# Antibody Fv variants against an Anaerococcus Se/S carrier-like domain

A lone cysteine, set in a loop near a helix rich in threonine and methionine, is the most distinctive residue of this site. The target is a putative Se/S carrier protein-like domain-containing protein from Anaerococcus, possibly just one domain of it. All structures and binding effects here come from computed predictions, not measurements.

Target sequence: MIVITFDTTTDAMMMELFAKANDFPGQLIPIPNFLSASCGLAFKSTLEEDQAKTRLADKQINYAKIYKIEEEKKIPKAKK

Starting Fv: VH: QVQLVQSGAEVKKPGASVKVSCKASGYTVTLRHISWVRQAPGQGLEWMGVITGNGNTLYAQKLQGRVTMTTDTSTSTAYMELRSLRSDDTAVYYCARETSRGFDVWGQGTTVTVSS VL: DIQMTQSPSSLSASVGDRVTITCRASEDIYSLLSWYQQKPGKAPKLLIYAADKLQTGVPSRFSGSGSGTDFTLTISSLQPEDFATYYCQQSLSGFTFGQGTKLEIK

Computed backbone of the complex, before any changes:
């Protein structure tokens, strides 16, 4: 799975709106402690990194980085 | 050092519109995300909405349909237009830059008075 | 929308006092809370971000704590320049401010 990070919480909110409108699988989570925190929110997804990059670029969605994550136990619980 | 300089005070009648400008300046100036926040006399802060550096907007639900936020990247200027003004729109209007930390740079404020 | 409720609405204190202001969110906002100081006729100034992190240039007598729904701003030893209005702000969904807490000289 992947974790997408953002420079601001506005970018994270825009990502959530885009994901809901476009069937982009995933949800906002608090940024994992082991990631360098520019913003307190991240978006976790089951998409592959290349698929996510393509879909985000096509819609000009602002994001900072995409991290490939091997173990979900380290990921904070998603917002409800 | 980033600075946000806003346009001057406005006096308007009910039903009119107002457009406030917010010019960013500084050595590393780019318009990133600009939020607009207003404060009625003797009242608290009310977030109005945000425009991103690439032009996407998100407005407070209360103001949806009455507010438009735009940018002119060539002049590093953000604009907020509020339409169909009412007397309870009388406030100081601030622009603020959003970073990962919050609103770290604020404009000086623009007083908008709506009176008949 | 997420509602932010501050307590108290106003407070009188003396220089040197320890002051505590609280903020409650209507839903879990994790640690996505900021504190601002505003003096009359001036724009707000960011004090605390991410619930407990001190903004650059802010004196260490200011501290923040809390997560989830309940948050606190503390001034450990009140100084003359700290008399102002304080606002909390959530940044999970939009940016909602608390109603403010006016801190006055006693």
């Amino acid at each position: 799975m992947i974790v997408i990070t953002f420079d601001t919480t506005t970018d994270a909110m825009m990502m959530e709106l885009f994901a809901k409108a476009n069937d982009f699988p995933g949800q906002l989570i608090p940024i994992p402690n082991f990631l360098s925190a520019s913003c307190g929110l991240a978006f976790k997804s089951t998409l592959e990194e290349d698929q996510a990059k393509t879909r985000l670029a096509d819609k000009q969605i602002n994001y900072a980085k995409i991290y490939k994550i091997e173990e979900e136990k380290k990921i904070p619980k998603a917002k409800k | 050092q980033v600075q946000l300089v806003q346009s001057g005070a406005e006096v308007k009648k009910p039903g009119a519109s107002v457009k406030v400008s917010c010019k960013a300046s500084g050595y590393t100036v780019t318009l990133r995300h600009i939020s607009w926040v207003r404060q009625a006399p003797g009242q608290g802060l009310e977030w109005m909405g945000v425009i991103t550096g690439n032009g996407n907007t998100l407005y407070a639900q209360k103001l949806q349909g009455r507010v438009t936020m735009t940018t002119d990247t060539s002049t590093s200027t953000a604009y907020m237009e509020l339409r169909s003004l009412r007397s309870d729109d009388t406030a100081v209007y601030y622009c603020a830059r959003e970073t990962s930390r919050g609103f770290d740079v604020w404009g000086q404020g623009t007083t908008v008075t709506v009176s008949s | 929308d997420i509602q932010m409720t501050q307590s108290p609405s106003s407070l009188s204190a003396s220089v040197g006092d320890r002051v505590t202001i609280t903020c409650r969110a209507s839903e879990d906002i994790y640690s996505l809370l900021s504190w601002y100081q505003q003096k009359p006729g001036k724009a707000p100034k960011l004090l605390i971000y991410a619930a407990d992190k001190l903004q650059t240039g802010v004196p260490s007598r200011f501290s923040g704590s809390g997560s989830g729904t309940d948050f606190t701003l503390t001034i450990s030893s009140l100084q003359p320049e700290d008399f102002a209005t304080y606002y909390c702000q959530q940044s999970l969904s939009g940016f909602t401010f608390g109603q403010g807490t006016k801190l006055e000289i006693k």

HC and LC mark the antibody's heavy and light chains, each numbered sequentially; residues without either label belong to the target. Each variant is built on, and compared with, the working design, meaning the best so far.

## 1. HC Thr57 and HC Glu98

With phenylalanine in place of HC Thr57 and leucine in place of HC Glu98, predicted affinity falls sharply. The model cannot place the antibody reliably. HC Thr57 only grazes Myl-rich helix residue Met14, but HC Glu98, in CDR-H3, rests against Thr8 and hydrogen-bonds to the backbones and side chains of Thr9 and Thr10. Leucine cannot make those bonds, which probably explains the drop.

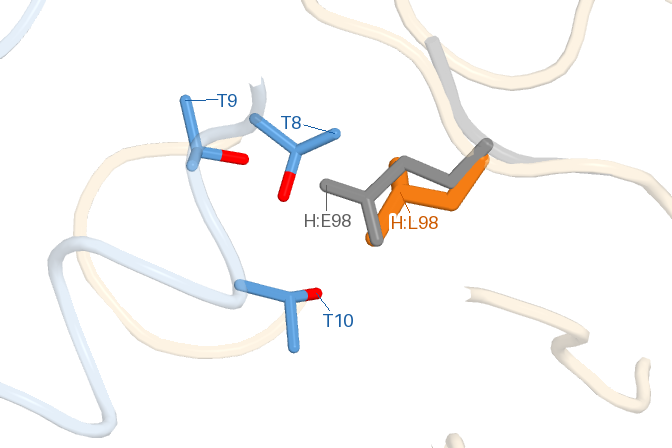
Leucine in place of HC Glu98, overlaid on the earlier pose near Thr8, Thr9 and Thr10, with the old side chain gray, the new one orange and target residues blue. In every panel, a dashed line is a polar contact in that particular model; the discussion ignores those that don't recur across predictions.

## 2. HC Leu58 and HC Glu98

The thing to know about valine in place of HC Leu58, with tryptophan in place of HC Glu98, is that the pair greatly weakens the predicted interaction. No dependable pose emerges. Valine shortens a side chain that lies against Met13, while tryptophan lacks the carboxylate that engages the threonines.

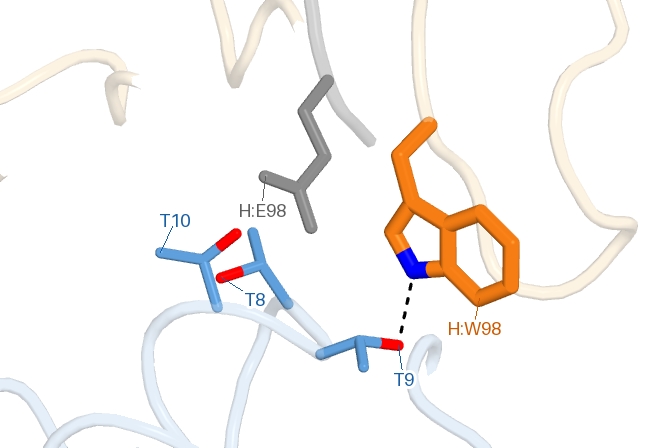
Tryptophan in place of HC Glu98, with Thr8, Thr9 and Thr10.

## 3. HC Thr57 and HC Glu98

With valine in place of HC Thr57 and methionine in place of HC Glu98, the variant's predicted affinity decreases steeply. Its placement is again uncertain. Valine resembles threonine in shape and methionine has roughly glutamate's reach, so fit alone seems insufficient without the polar groups.

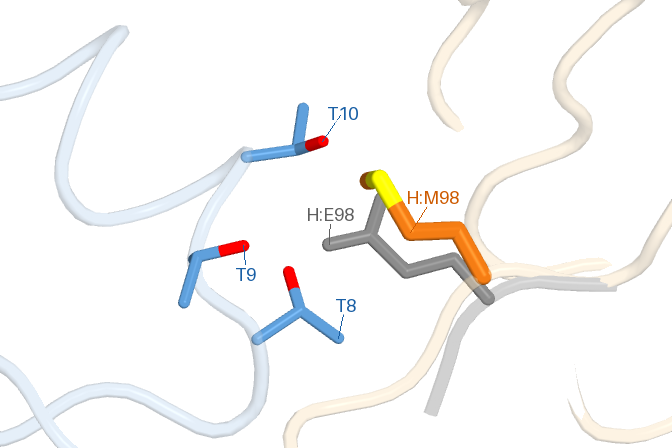
Methionine in place of HC Glu98, overlaid on the earlier pose near Thr8, Thr9 and Thr10.

## 4. HC Leu58 and HC Thr99

The binder bearing phenylalanine in place of HC Leu58 and arginine in place of HC Thr99 is predicted to stick worse than the working design. The ring adds Met14 to the Met13 contact, and arginine, like threonine, only brushes Asp7 and Thr8. HC Arg101 engages Ser38, but HC Ser100 loses its packing there and HC Asn54 its bond to Asn62. These losses may outweigh the gains.

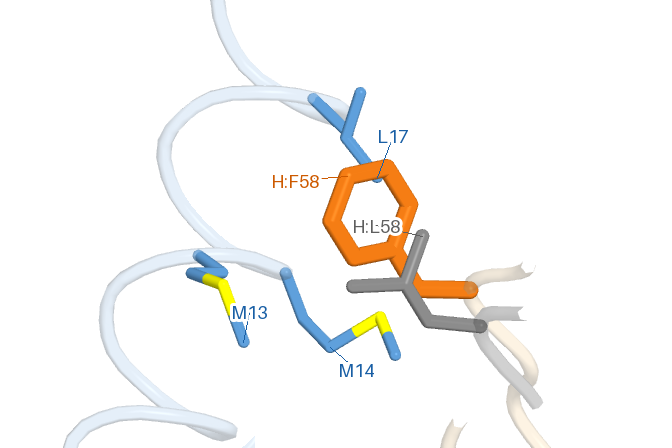
Phenylalanine in place of HC Leu58, with Met13, Met14 and Leu17.

## 5. HC Thr52 and LC Ser91

With proline in place of HC Thr52 and tyrosine in place of LC Ser91, computed affinity falls a long way. Proline drops light contacts with Thr10, Met14 and Asn62, and the backbone bond from LC position 91 to Thr9 disappears. Despite new light-chain contacts, HC Asn54 also releases Gln60 and Asn62, and HC Glu98 the Thr9 side chain. Proline may distort CDR-H2, though this pair cannot separate the causes.

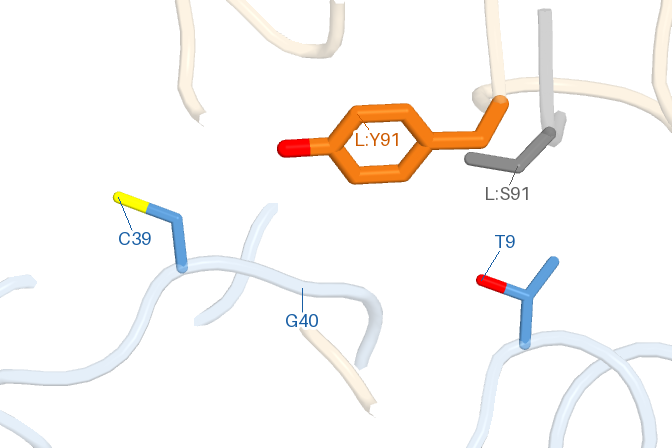
Tyrosine in place of LC Ser91, with Thr9, Cys39 and Gly40.

## 6. HC Glu98 and LC Ser91

Tyrosine in place of both HC Glu98 and LC Ser91 severely weakens the modelled interaction. The complex has no trustworthy pose. Both original residues bond to Thr9, and a neutral ring is probably a poor substitute for a carboxylate facing backbone amides at the start of a helix.

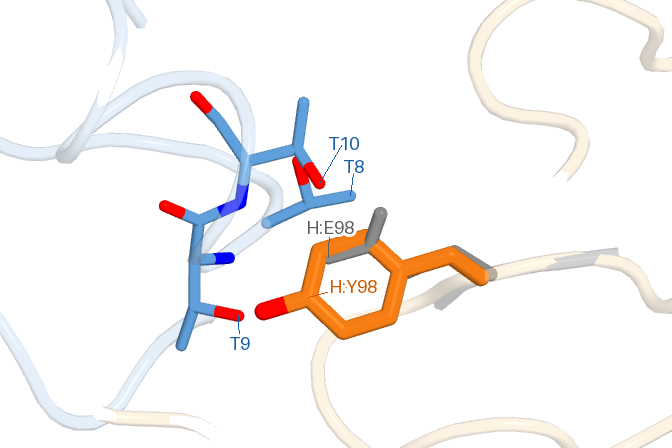
Tyrosine in place of HC Glu98, overlaid on the earlier pose near Thr8, Thr9 and Thr10.

## 7. HC Thr57 and HC Ser100

With serine in place of HC Thr57 and asparagine in place of HC Ser100, the variant's expected affinity decreases. Position 57 still just skims Met14. Asparagine gives up serine's packing and hydrogen bond at Ser38 for loose contact with Asp7, Ser38 and Cys39, and HC Glu98 loses the Thr9 side chain. New contacts from LC Ala50 and LC Phe95 apparently do not compensate.

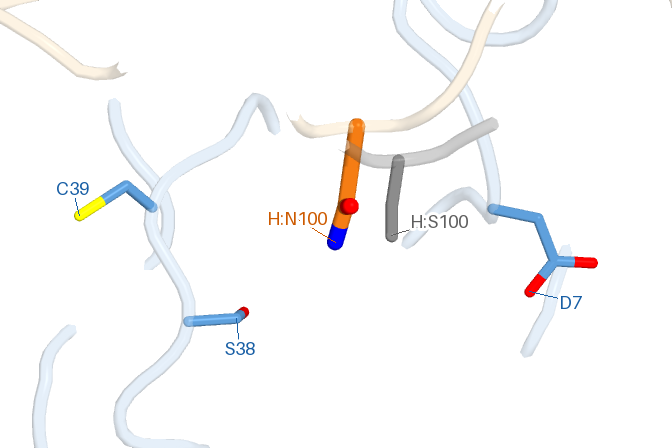
Asparagine in place of HC Ser100, with Asp7, Ser38 and Cys39.

## 8. HC Asn54 and HC Glu98

The binder bearing isoleucine in place of HC Asn54 and lysine in place of HC Glu98 is predicted to stick far worse. The model finds no convincing arrangement. Isoleucine removes the amide that bonds to Gln60 and Asn62, and lysine brings a hydrogen-bond donor where the helix likely needs an acceptor.

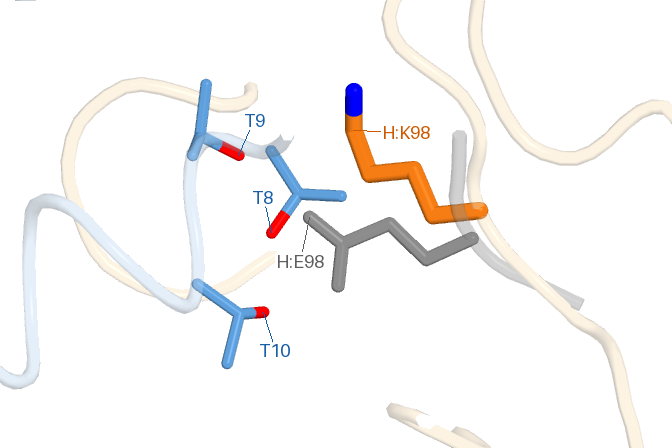
Lysine in place of HC Glu98, overlaid on the earlier pose near Thr8, Thr9 and Thr10.

## 9. LC Tyr30 and LC Gly94

With lysine in place of LC Tyr30 and aspartate in place of LC Gly94, predicted affinity falls. The CDR-L1 tyrosine lies against Pro30 and Lys79 and bonds to the latter's backbone. Lysine keeps only a faint touch on Pro30, and its charge may suit the lysine-rich tail poorly. Position 94 remains marginal at Met13, while LC Leu32 leaves Leu41 and side-chain bonds to Asn62 and Thr9 vanish.

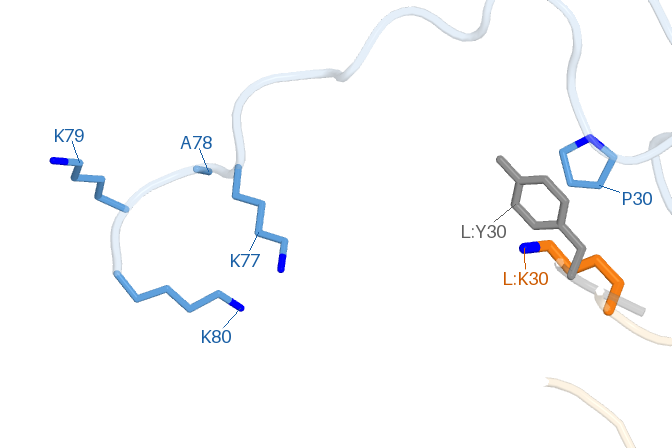
Lysine in place of LC Tyr30, with Pro30 and the Lys77 to Lys80 tail.

## 10. HC Gly53 and LC Ser31

The thing to know about asparagine in place of HC Gly53, with lysine in place of LC Ser31, is that the pair strengthens the predicted interaction. Glycine makes no lasting contact, whereas the new CDR-H2 amide hydrogen-bonds to Asn62. LC position 31 has no stable contact before or after, so that bond is the likelier cause. Both swaps enter the working design.

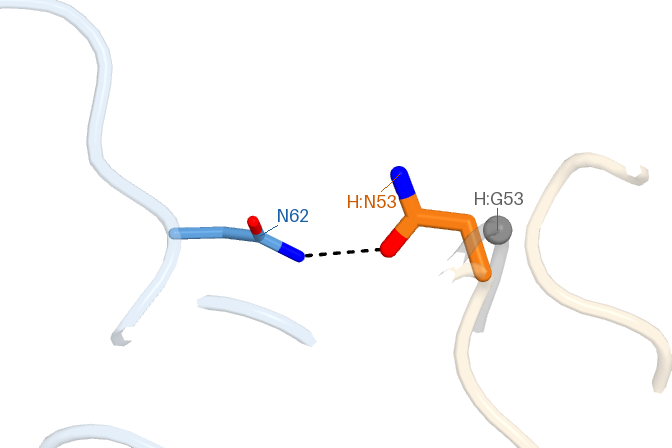
Asparagine in place of HC Gly53, with Asn62.

## 11. HC Thr99 and LC Ser91

With asparagine in place of HC Thr99 and tyrosine in place of LC Ser91, the variant's computed affinity is roughly maintained. Position 99 stays peripheral. Tyrosine loses serine's packing against Thr9 but keeps the backbone bond, which needs no particular side chain. LC Phe95 gains Thr9 as HC Asn56 loses Met14. This tolerance points toward proline as the problem in variant 5, although the background differs. Neither swap is kept.

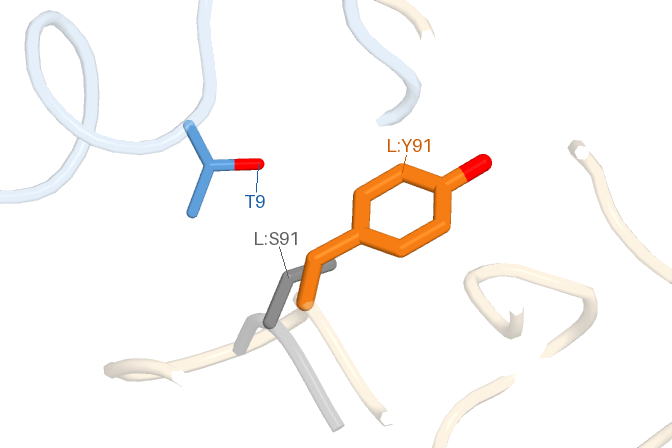
Tyrosine in place of LC Ser91, with Thr9.

## 12. HC Asn54 and LC Ser91

The binder bearing aspartate in place of HC Asn54 and threonine in place of LC Ser91 is expected to stick about as well as the working design. Aspartate trades a bond to the Gln60 backbone for one to Asn62, plausibly an even exchange, and the backbone bond to Thr9 survives. The working design is unchanged.

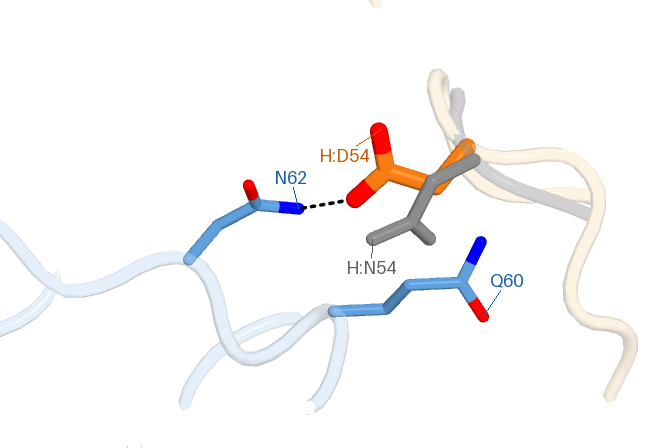
Aspartate in place of HC Asn54, with Gln60 and Asn62.

## 13. HC Val50 and HC Asn56

With arginine in place of HC Val50 and threonine in place of HC Asn56, predicted affinity plunges. No reliable pose remains. The originals sit against Thr10 and Met14 respectively. A long, charged arginine probably crowds the space beside Thr10, though threonine may contribute.

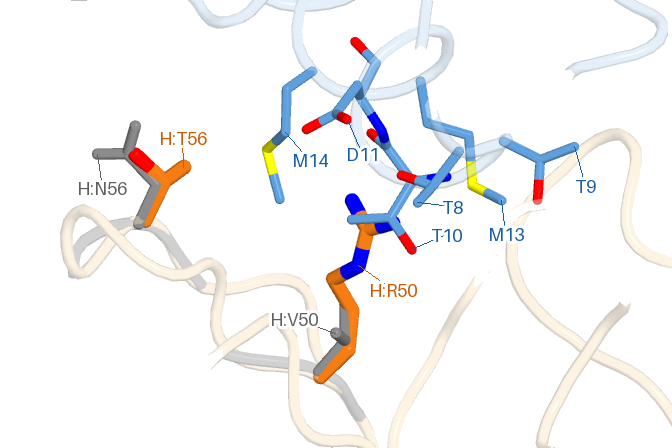
Arginine in place of HC Val50 and threonine in place of HC Asn56, overlaid on the earlier pose near Thr8 to Asp11, Met13 and Met14.

## 14. HC Arg32 and LC Leu92

Histidine in place of HC Arg32, with alanine in place of LC Leu92, strengthens the modelled interaction. HC position 32 has no persistent contact either way. Alanine gives up leucine's packing against Leu41 and Lys79, but its backbone bonds to Lys79. LC Lys31, LC Leu32 and LC Ala50 now meet Cys39, while contacts at Ser38, Thr9 and Met13 lapse. The smaller side chain may let the light chain settle against the cysteine loop. Both swaps are carried forward.

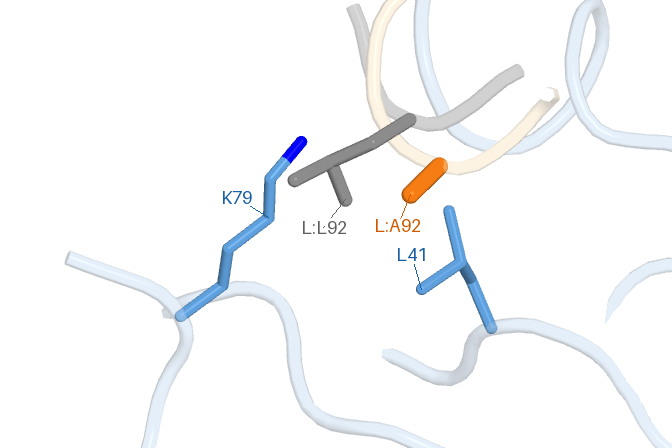
Alanine in place of LC Leu92, with Leu41 and Lys79.

## 15. HC Asn56 and HC Ser100

With tyrosine in place of HC Asn56 and threonine in place of HC Ser100, the variant's predicted affinity is essentially maintained. Tyrosine keeps Met14 and adds Gln60, threonine firms up a glancing contact with Asp7, and HC Asn54 bonds to the Lys59 backbone. Why these additions bring no benefit is unclear. Neither swap is retained.

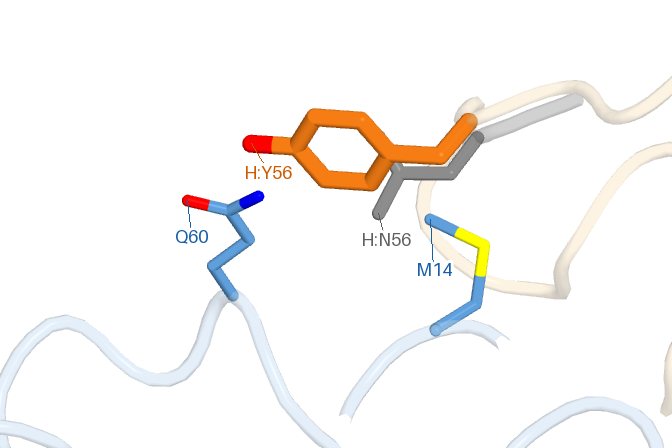
Tyrosine in place of HC Asn56, with Met14 and Gln60.

## 16. HC Val50 and HC Leu58

The binder bearing leucine in place of HC Val50 and isoleucine in place of HC Leu58 is predicted to stick worse than the working design. Leucine still meets Thr10, and isoleucine extends from Met13 to Met14 and Leu17. Packing at Ser38 and Thr9 returns, but the light chain leaves Cys39. Repacking against the helix may tilt the antibody off that loop.

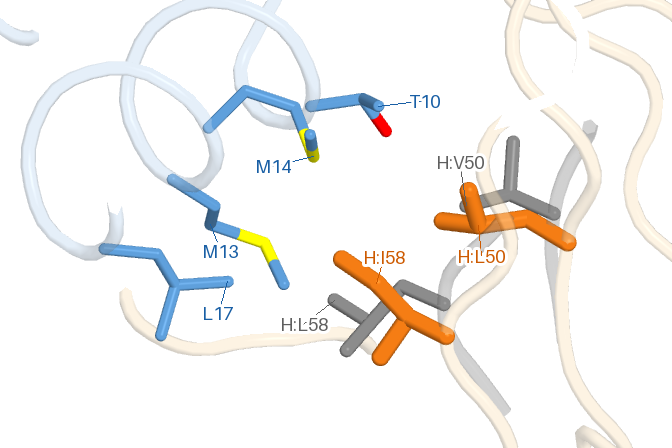
Leucine in place of HC Val50 and isoleucine in place of HC Leu58, with Thr10, Met13, Met14 and Leu17.

## 17. HC Thr28 and HC Asn56

With proline in place of HC Thr28 and lysine in place of HC Asn56, predicted affinity rises. Lysine's long side chain spans Met14 and Gln60, where asparagine reaches only Met14. Tyrosine covers the same pair without a gain in variant 15, so contacts alone do not explain this. Position 28 makes no sustained contact, but proline might stiffen CDR-H1. Both swaps are kept.

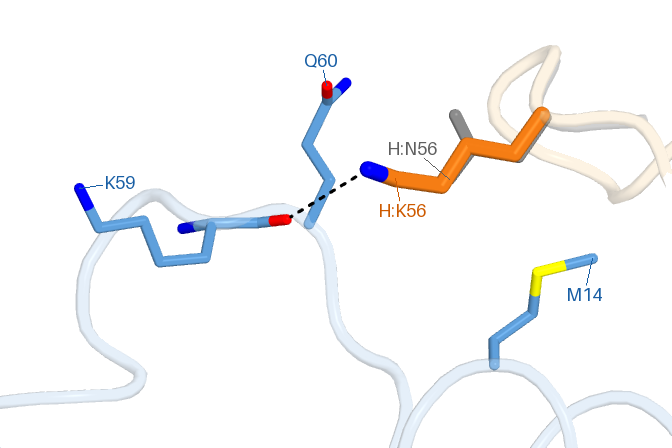
Lysine in place of HC Asn56, with Met14, Lys59 and Gln60.

## What the target wants from a binder

Variant 17 is the best overall, with a confidently modelled interface and far better predicted binding than the start. It carries HC Pro28, HC His32, HC Asn53, HC Lys56, LC Lys31 and LC Ala92.

Final Fv: VH: QVQLVQSGAEVKKPGASVKVSCKASGYPVTLHHISWVRQAPGQGLEWMGVITNNGKTLYAQKLQGRVTMTTDTSTSTAYMELRSLRSDDTAVYYCARETSRGFDVWGQGTTVTVSS VL: DIQMTQSPSSLSASVGDRVTITCRASEDIYKLLSWYQQKPGKAPKLLIYAADKLQTGVPSRFSGSGSGTDFTLTISSLQPEDFATYYCQQSASGFTFGQGTKLEIK

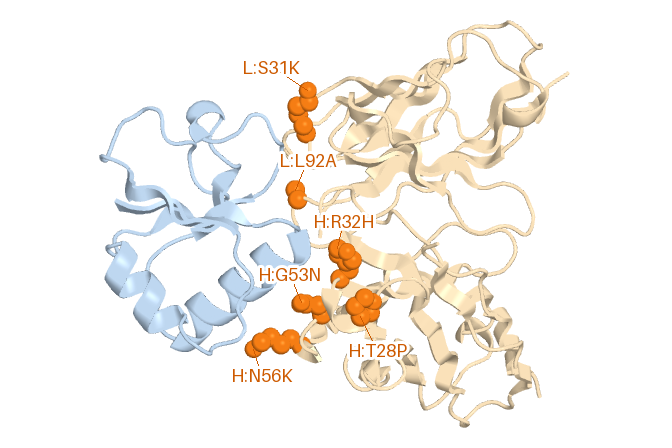
The final complex, with the target pale blue, the binder pale orange and side chains that differ from the start as orange spheres.

The predictions favor a polar anchor at the start of the helix: HC Glu98 bonding to Thr9 and Thr10, HC His33 to Thr8 and Asp11, and the backbone of LC position 91, which tolerates several side chains, to Thr9.

Around it, they favor compact HC Val50 at Thr10, HC Leu58 at Met13, HC Thr52 and long HC Lys56 at Met14, and hydrogen-bonding residues at HC positions 53 and 54 for Asn62 and Gln60. On the light chain, they favor aromatic LC Tyr30 against Pro30 and Lys79, a small residue at LC position 92, and LC Lys31, LC Leu32 and LC Ala50 gathered at Cys39.

They disfavor hydrophobic, aromatic or positive replacements for HC Glu98, as well as larger residues at HC position 50, proline at HC position 52, and wider helix packing that costs contacts elsewhere. Because every swap comes paired with another, these individual preferences remain inferences.